# Designing a nanobody against the sulfur carrier protein ThiS

The nanobody covered a patch of strands and adjoining loops on ThiS from Terriglobia, where hydrophobic side chains lay beside glutamates and arginines. The effects described here, like the structures behind them, are plausible model predictions that were never checked by experiment.

Target: MSGKRTNSIEIVLNGERKSVRPELTLVELLQELEIDPARVAVELDRFIVRAPEWAQTRLHDGAEVEIVQFVGGG

Starting nanobody: QVQLVETGGGLVQPGGSLRLSCTASGFTVRERMMTWYRQAPGKQRELVAVIFSGSDDTNYTDSVRGRFTISRDNTKNMVYLQMNSLKPEDTAVYYCNVAPGNSWGQGTQVTVSS

Modelled complex:
Amino acid sequence: MSGKRTNSIEIVLNGERKSVRPELTLVELLQELEIDPARVAVELDRFIVRAPEWAQTRLHDGAEVEIVQFVGGG
Amino acid sequence: QVQLVETGGGLVQPGGSLRLSCTASGFTVRERMMTWYRQAPGKQRELVAVIFSGSDDTNYTDSVRGRFTISRDNTKNMVYLQMNSLKPEDTAVYYCNVAPGNSWGQGTQVTVSS
């Protein structure tokens, strides 16, 4: 706790802990996960975040992110 | 403990309708993102529909948009999937799920055939 560095934060992604860089946005998270943004639904801290807002939505330490993917051709 | 029980599947002709029900225990469906998935033989399980936490916002995979409707009854702690204009391609085992989590029930079989 004391002396926590600013080079990473911890989020909970789909129920699992994940270390990411500070100031990471939802759009950047989707890019790092290699997820097509046209085919996902996202909640941050149990609130929907719609695609137009993802680029300016920054993740905080302890953020709870839920991502579900629609598979194409289904 | 979290449990999800799917019911309402069956055999139906093309063009028919079914309503699937998901009975949830161990959590409140209003407070969680609830989903329906389906898995056809030999295929990956695919997301069909989502209903978001605390609101009635929904989304669907393209192949069911306009035909399927996800909803919930917060007083009964249940989630539904109303399936209209069913096609043979909708044949699958259907599962409800809760996010975050991987607590899967047994699913309910939907078979659409002439």
């Amino acid at each position: 706790m004391s002396g926590k560095r600013t080079n990473s934060i911890e989020i909970v992604l789909n129920g699992e802990r994940k270390s990411v860089r500070p100031e990471l946005t939802l759009v950047e998270l989707l890019q790092e996960l290699e997820i097509d943004p046209a085919r996902v639904a996202v909640e941050l801290d149990r609130f929907i975040v719609r695609a137009p807002e993802w680029a300016q939505t920054r993740l905080h330490d302890g953020a709870e992110v839920e991502i579900v993917q629609f598979v194409g051709g289904g | 403990q979290v449990q999800l029980v799917e019911t309402g599947g069956g055999l139906v002709q093309p063009g028919g309708s079914l309503r699937l029900s998901c009975t949830a225990s161990g959590f409140t469906v209003r407070e969680r993102m609830m989903t329906w998935y389906r898995q056809a033989p030999g295929k990956q399980r695919e997301l069909v529909a989502v209903i978001f936490s605390g609101s009635d916002d929904t989304n669907y995979t393209d192949s069911v948009r306009g035909r399927f409707t996800i909803s919930r009854d917060n007083t009964k702690n249940m989630v539904y999937l109303q399936m209209n204009s069913l096609k043979p391609e909708d044949t699958a085992v259907y599962y409800c799920n809760v996010a975050p989590g991987n607590s899967w029930g047994q699913g309910t079989q939907v078979t659409v055939s002439s």

Numbering runs sequentially along each chain, without an antibody numbering scheme. The binder's CDR1 and CDR2 met the target's A41, E43, R46, I48 and R50, its framework and CDR2 covered F70, and its CDR3 reached E66. Every change below was made in the binder, and each variant was compared with the working design, the best up to that point.

## 1. E31D + F52P

E31 in CDR1 only grazed the target's R46, while F52 in CDR2 rested against its A41, E43 and I48. With E31D + F52P, predicted affinity was much lower, and the model could not place the binder reliably. Proline lacks the broad aromatic face and constrains the backbone, either of which may have mattered.

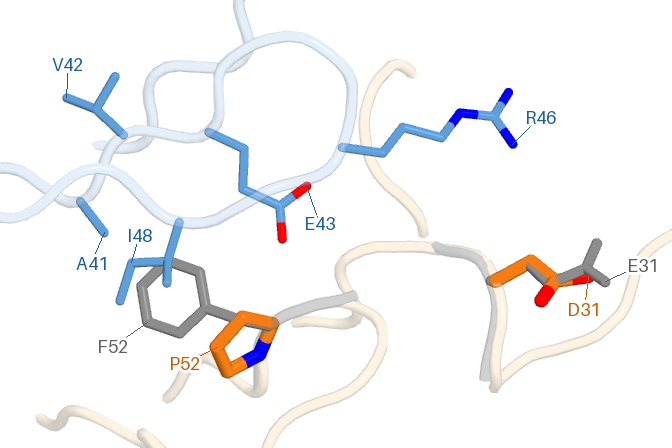
F52P and E31D near target A41, E43, R46 and I48, overlaid on the earlier pose, with old side chains gray, new ones orange and target residues blue. Here and below, any dashes link polar atoms that lie close in one sampled model; the text counts only contacts that most of the models share.

## 2. S53F + A99S

In CDR2, S53 hydrogen-bonded to the target's E43 through both backbone and side chain, and touched R46. A99 in CDR3 lay against target E66. S53F + A99S was computed to be strongly unfavorable. No dependable binding mode emerged. Phenylalanine probably put bulk where a hydroxyl had satisfied a carboxylate.

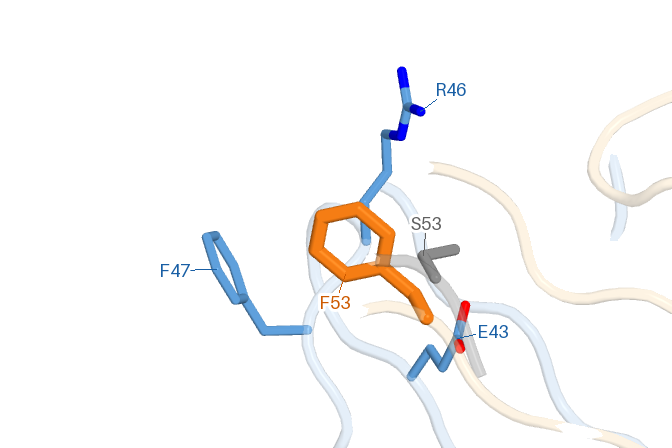
S53F beside target E43, R46 and F47.

## 3. V50L + S53A

V50L lengthened a CDR2 side chain touching target F70, and S53A removed the hydroxyl bonded to target E43. The modelled interface deteriorated sharply, leaving the binder's position uncertain. Alanine adds no bulk, so the missing hydrogen bond is a plausible cause, although leucine may also have crowded F70.

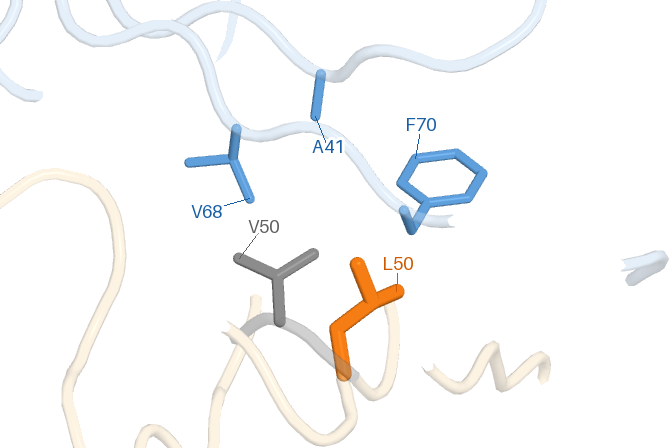
V50L with target A41, V68 and F70.

## 4. F52S + P100Y

F52S replaced the ring lying on target A41, E43 and I48, while P100Y replaced a CDR3 proline touching target E66. The predicted effect was negative. Without a trustworthy pose, the cause remained open, but serine could cover little of the surface that phenylalanine had buried.

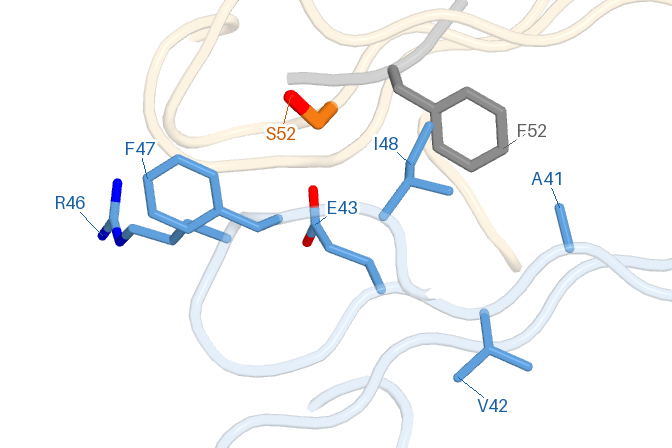
F52S facing target A41, E43 and I48.

## 5. T35R + S53Y + N59A

T35 in CDR1 had no consistent target contact, S53 bonded to target E43, and N59 in CDR2 leaned on target F70. Predicted affinity was far lower for T35R + S53Y + N59A. The model found no convincing arrangement. Tyrosine retains a hydroxyl but probably holds it too far out to replace serine's, and the other changes may have added to the loss.

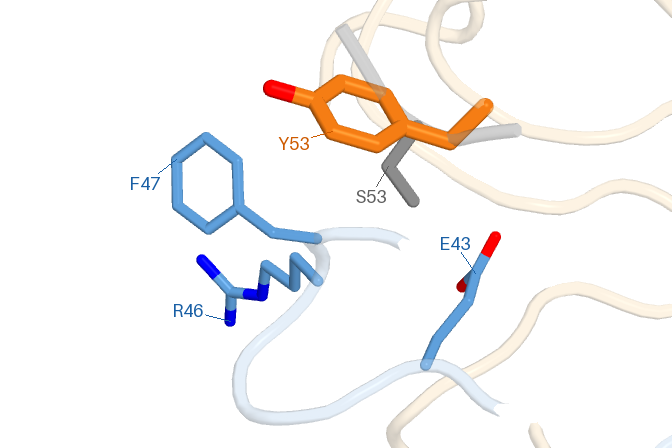
S53Y near target E43, R46 and F47.

## 6. E31D + S53Y

Here E31D shortened the acid at the edge of target R46, and S53Y again replaced the partner of target E43. Once more the modelled interface deteriorated greatly, and docking was unreliable. Restoring T35 and N59 thus brought no rescue, which cast suspicion on the tyrosine without clearing D31.

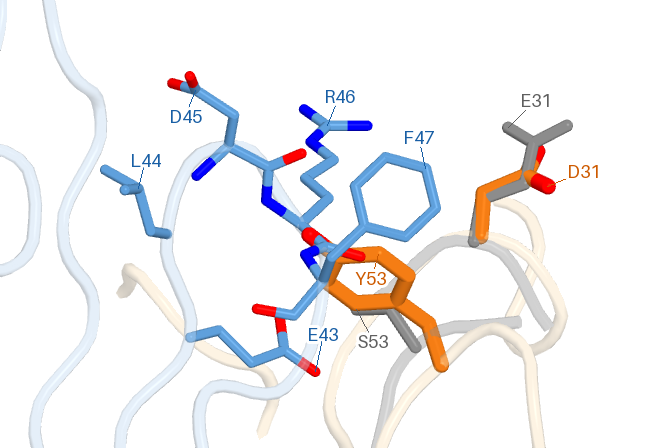
S53Y and E31D overlaid on the earlier pose, with target E43, D45 and R46.

## 7. G54S + N59E

G54 in CDR2 made no lasting contact, and N59 touched target F70. G54S + N59E was computed to be favorable and became the working design. E59 kept the F70 contact and formed a salt bridge with target R50, already paired with binder D57. S54 just brushed target R46. Glutamate's methylenes suit an aromatic neighbor and its charged tip suits arginine, a likely reason for the gain, though neither change was tried alone.

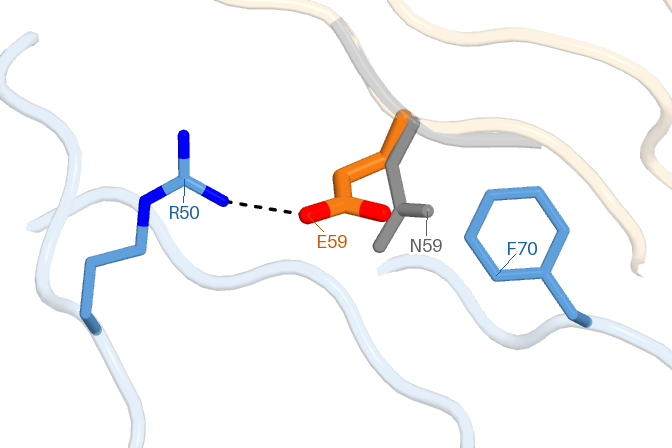
N59E alongside target R50 and F70.

## 8. R30E + A99R

R30 in CDR1 had no regular partner on the target, and A99 now lay only lightly against target E66 and V68. With R30E + A99R, predicted affinity was lower. E30 remained unengaged, while R99 formed a salt bridge with E66 and touched V68. However, binder P100 lost its contacts with target N14 and G15. The long arginine may have displaced CDR3, costing more than the ion pair returned.

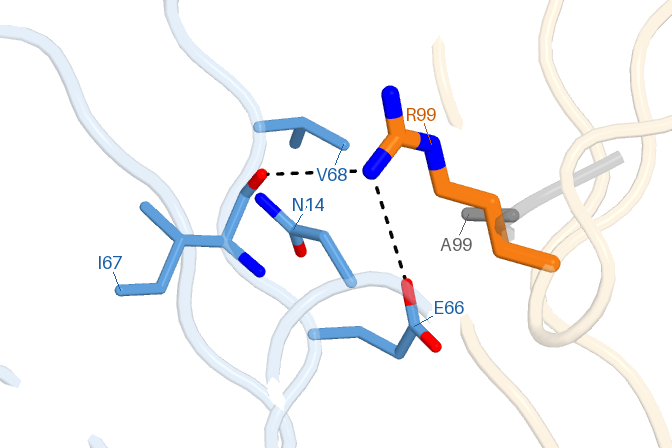
A99R among target N14, E66, I67 and V68.

## 9. F52L + E59L

F52L exchanged the ring on target A41, E43 and I48 for a branched chain. E59L replaced the acid that met target R50 and F70. The predicted effect was strongly negative, with no well-defined complex. Leucine is hydrophobic, but it offers no flat face at 52 and no charge at 59, and either loss could have been responsible.

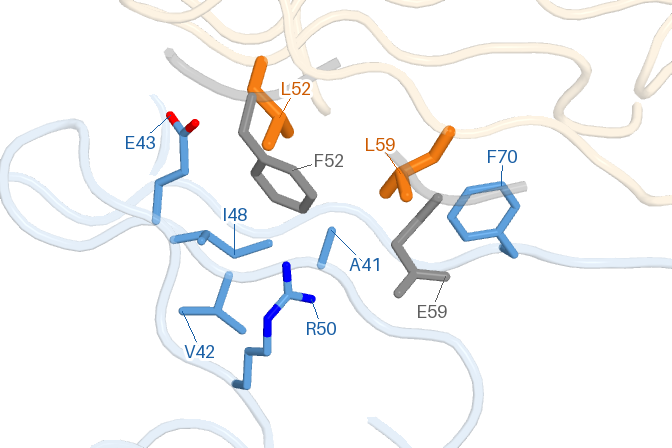
F52L and E59L with target A41, E43, I48, R50 and F70.

## 10. E31F + V50Q + F52H

In the working design, E31 made a backbone hydrogen bond with target R46, V50 touched target F70, and F52 covered target A41, E43 and I48. E31F + V50Q + F52H was computed to be highly unfavorable. The binder's placement was unresolved. Glutamine and histidine both brought polar groups to largely nonpolar contacts, where burying them was probably costly.

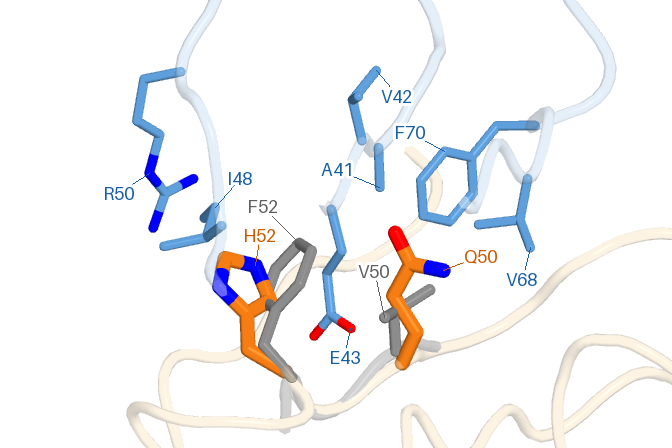
F52H and V50Q overlaid on the earlier pose, near target A41, E43, I48 and F70.

## 11. S53T + S54W + E59N

These changes all fell in CDR2: S53T at the bond to target E43, S54W at the fringe of target R46, and E59N at the salt bridge to target R50. Predicted affinity was much lower, and no pose could be trusted. Asparagine gave up the charge, while threonine's methyl and tryptophan's ring may have crowded the turn.

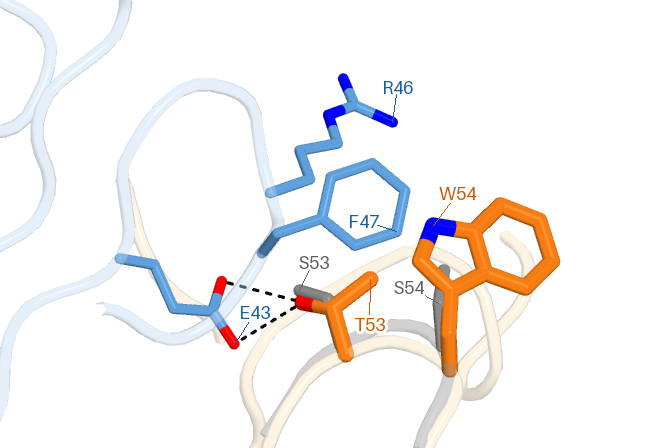
S53T and S54W beside target E43, R46 and F47.

## 12. R32Y + P100T

R32 in CDR1 held its positive charge close to the target's R46, and P100 rested on target N14, G15 and E66. With R32Y + P100T, the modelled interface deteriorated. Yet Y32 touched and hydrogen-bonded to R46, and T100 kept proline's partners. Binder E31 also gained a salt bridge to R46, and binder M33 and A99 settled against E66. These contacts do not explain the decline.

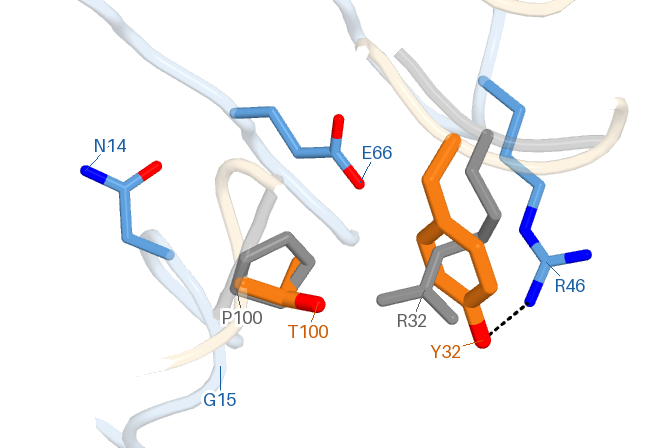
P100T and R32Y with target N14, G15, R46 and E66.

## 13. F52P + A99S

F52P again replaced the ring over target A41, E43 and I48, this time with A99S at the light contact with target E66 and V68. The predicted effect was large and negative. P52 reached only I48, while S99 hydrogen-bonded to E66. Binder S54 and T58 gained backbone hydrogen bonds with target R46 and R50 respectively, and binder R32 no longer sat near R46. Those gains apparently could not replace the aromatic cover.

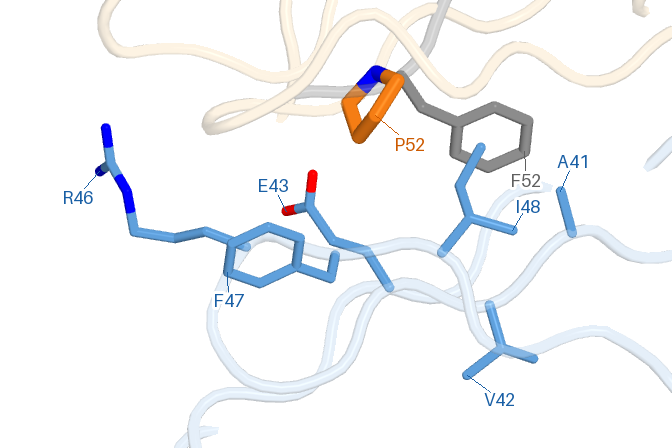
F52P near target A41, E43, R46 and I48.

## 14. M33T + S53G + D57N

M33 in CDR1 lay on target E43 and V68, S53 bonded to E43, and D57 paired with target R50. M33T + S53G + D57N was computed to be very unfavorable, and the binder took a different pose. T33 touched and hydrogen-bonded to target E66, while G53 lost steady contact. N57 bonded to target E43 and the R46 backbone and touched I48. Removing several anchors together probably let the binder slide.

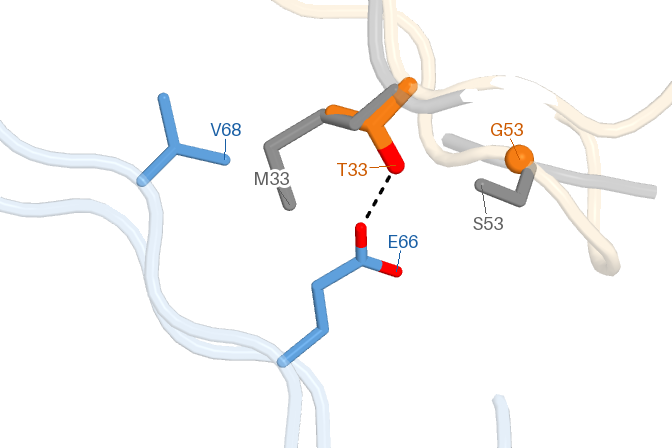
M33T and S53G with target E66 and V68, the old binder overlaid on the new pose.

## 15. E31Q + R32W + E59K

E31Q and R32W altered the residues beside target R46, the backbone-bonded acid and the like-charged arginine. E59K reversed the charge paired with target R50. The modelled interface deteriorated severely, and no reliable complex was found. Repulsion between lysine and R50 is a natural suspect, although tryptophan's bulk may have contributed.

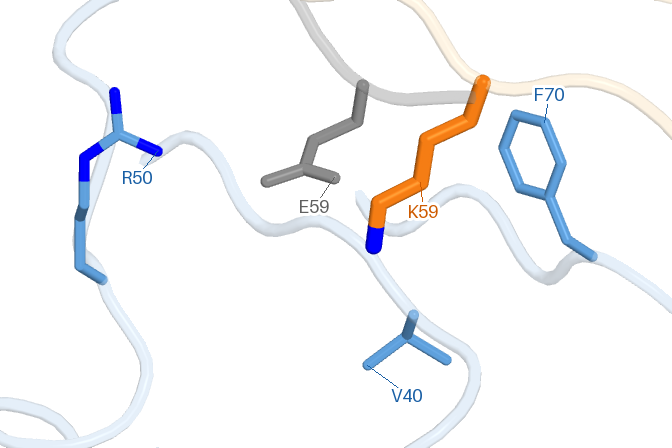
E59K near target V40, R50 and F70.

## 16. F52L + S53R + D57E

F52 covered target A41, E43 and I48, S53 bonded to E43, and D57 met target R50. For F52L + S53R + D57E, predicted affinity was far lower. The binder's orientation was left in doubt. Arginine could in principle pair with E43, but it probably fitted poorly and brought positive charge near target R46, just as the neighboring ring was lost.

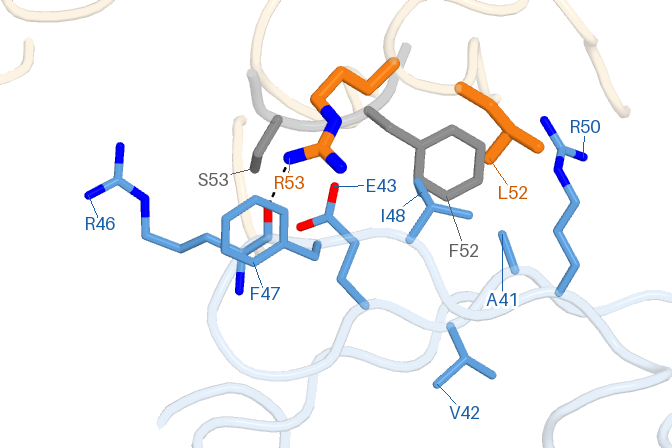
F52L and S53R among target A41, E43, R46, I48 and R50.

## 17. E31Y + R32H + P100L

E31 had its backbone bond with target R46, R32 sat near that same positive charge, and P100 touched target N14, G15 and E66. With E31Y + R32H + P100L, the modelled interface improved, and this variant became the working design.

Y31 lay against R46, H32 touched and hydrogen-bonded to E66, and L100 only skimmed proline's former partners. Binder M33 extended its contacts to target A41 and E66, including a backbone hydrogen bond with E66. A better-seated CDR1 probably helped, since aromatic rings suit arginine and histidine can donate a hydrogen bond to glutamate. Relief of charge repulsion alone seems insufficient, because variant 12 also removed R32. No single change could be credited.

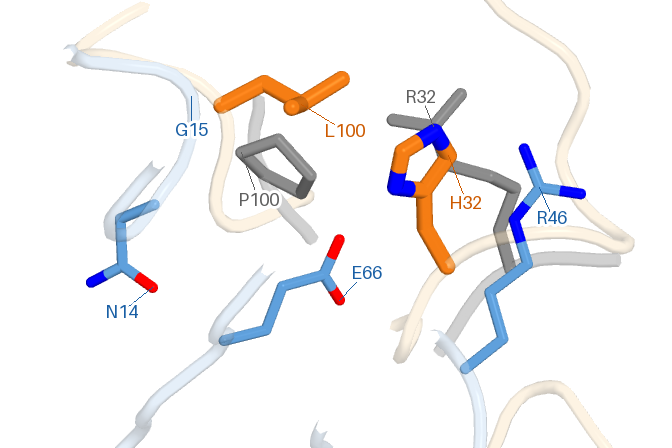
P100L and R32H with target N14, G15, R46 and E66.

## 18. M33L + G101H

M33 now spanned target A41, E43, E66, I67 and V68, and G101 in CDR3 shared a backbone-to-backbone hydrogen bond with target N14. The predicted effect of M33L + G101H was negative. L33 kept the backbone bond with E66 but lost A41 and I67, and H101 made no persistent contact. Methionine's reach and glycine's backbone freedom may both have been useful.

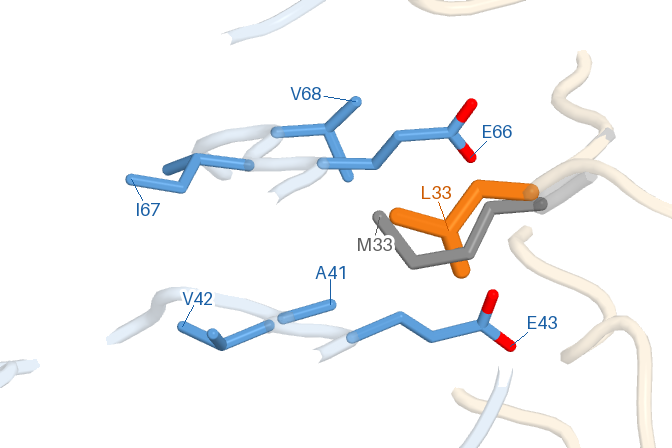
M33L against target A41, E43, E66, I67 and V68.

## What this target wants from a binder

The best design was variant 17, carrying E31Y + R32H + G54S + N59E + P100L. It was computed to be far more favorable than the start, with moderate confidence in the interface.

Final nanobody: QVQLVETGGGLVQPGGSLRLSCTASGFTVRYHMMTWYRQAPGKQRELVAVIFSSSDDTEYTDSVRGRFTISRDNTKNMVYLQMNSLKPEDTAVYYCNVALGNSWGQGTQVTVSS

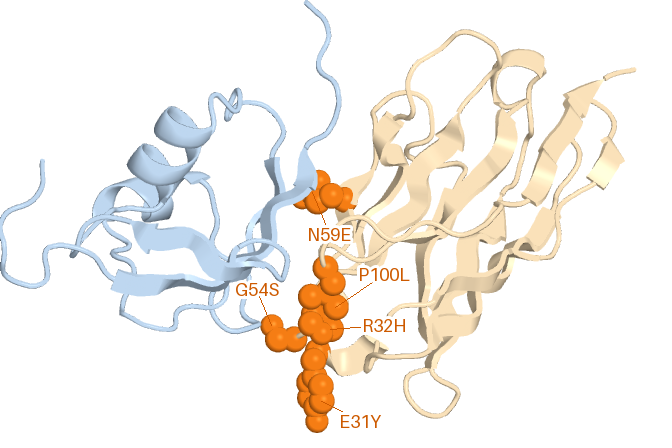
The final complex, with the target pale blue, the binder pale orange and side chains differing from the start as orange spheres.

The predictions favor a CDR2 with phenylalanine at 52 over target A41, E43 and I48, and a small hydrogen-bonding serine at 53 for E43. Every variant replacing either fared worse, though always with other changes present. They also favor acids at 57 and 59 facing target R50, and retain binder L47, V50 and T61 around target F70. Binder S54 ended up bonded to the target's R46 backbone and touching F47.

In CDR1, the predictions favor tyrosine at 31 against target R46, histidine at 32 bonded to target E66, and a long, flexible methionine at 33 across the strands. In CDR3, small residues at 99 and 101 suit the approach to target N14.

The models argue against bulk at 53, positive charge facing R50, and trading existing packing for a new polar contact. An added salt bridge or hydrogen bond did not by itself ensure higher predicted affinity.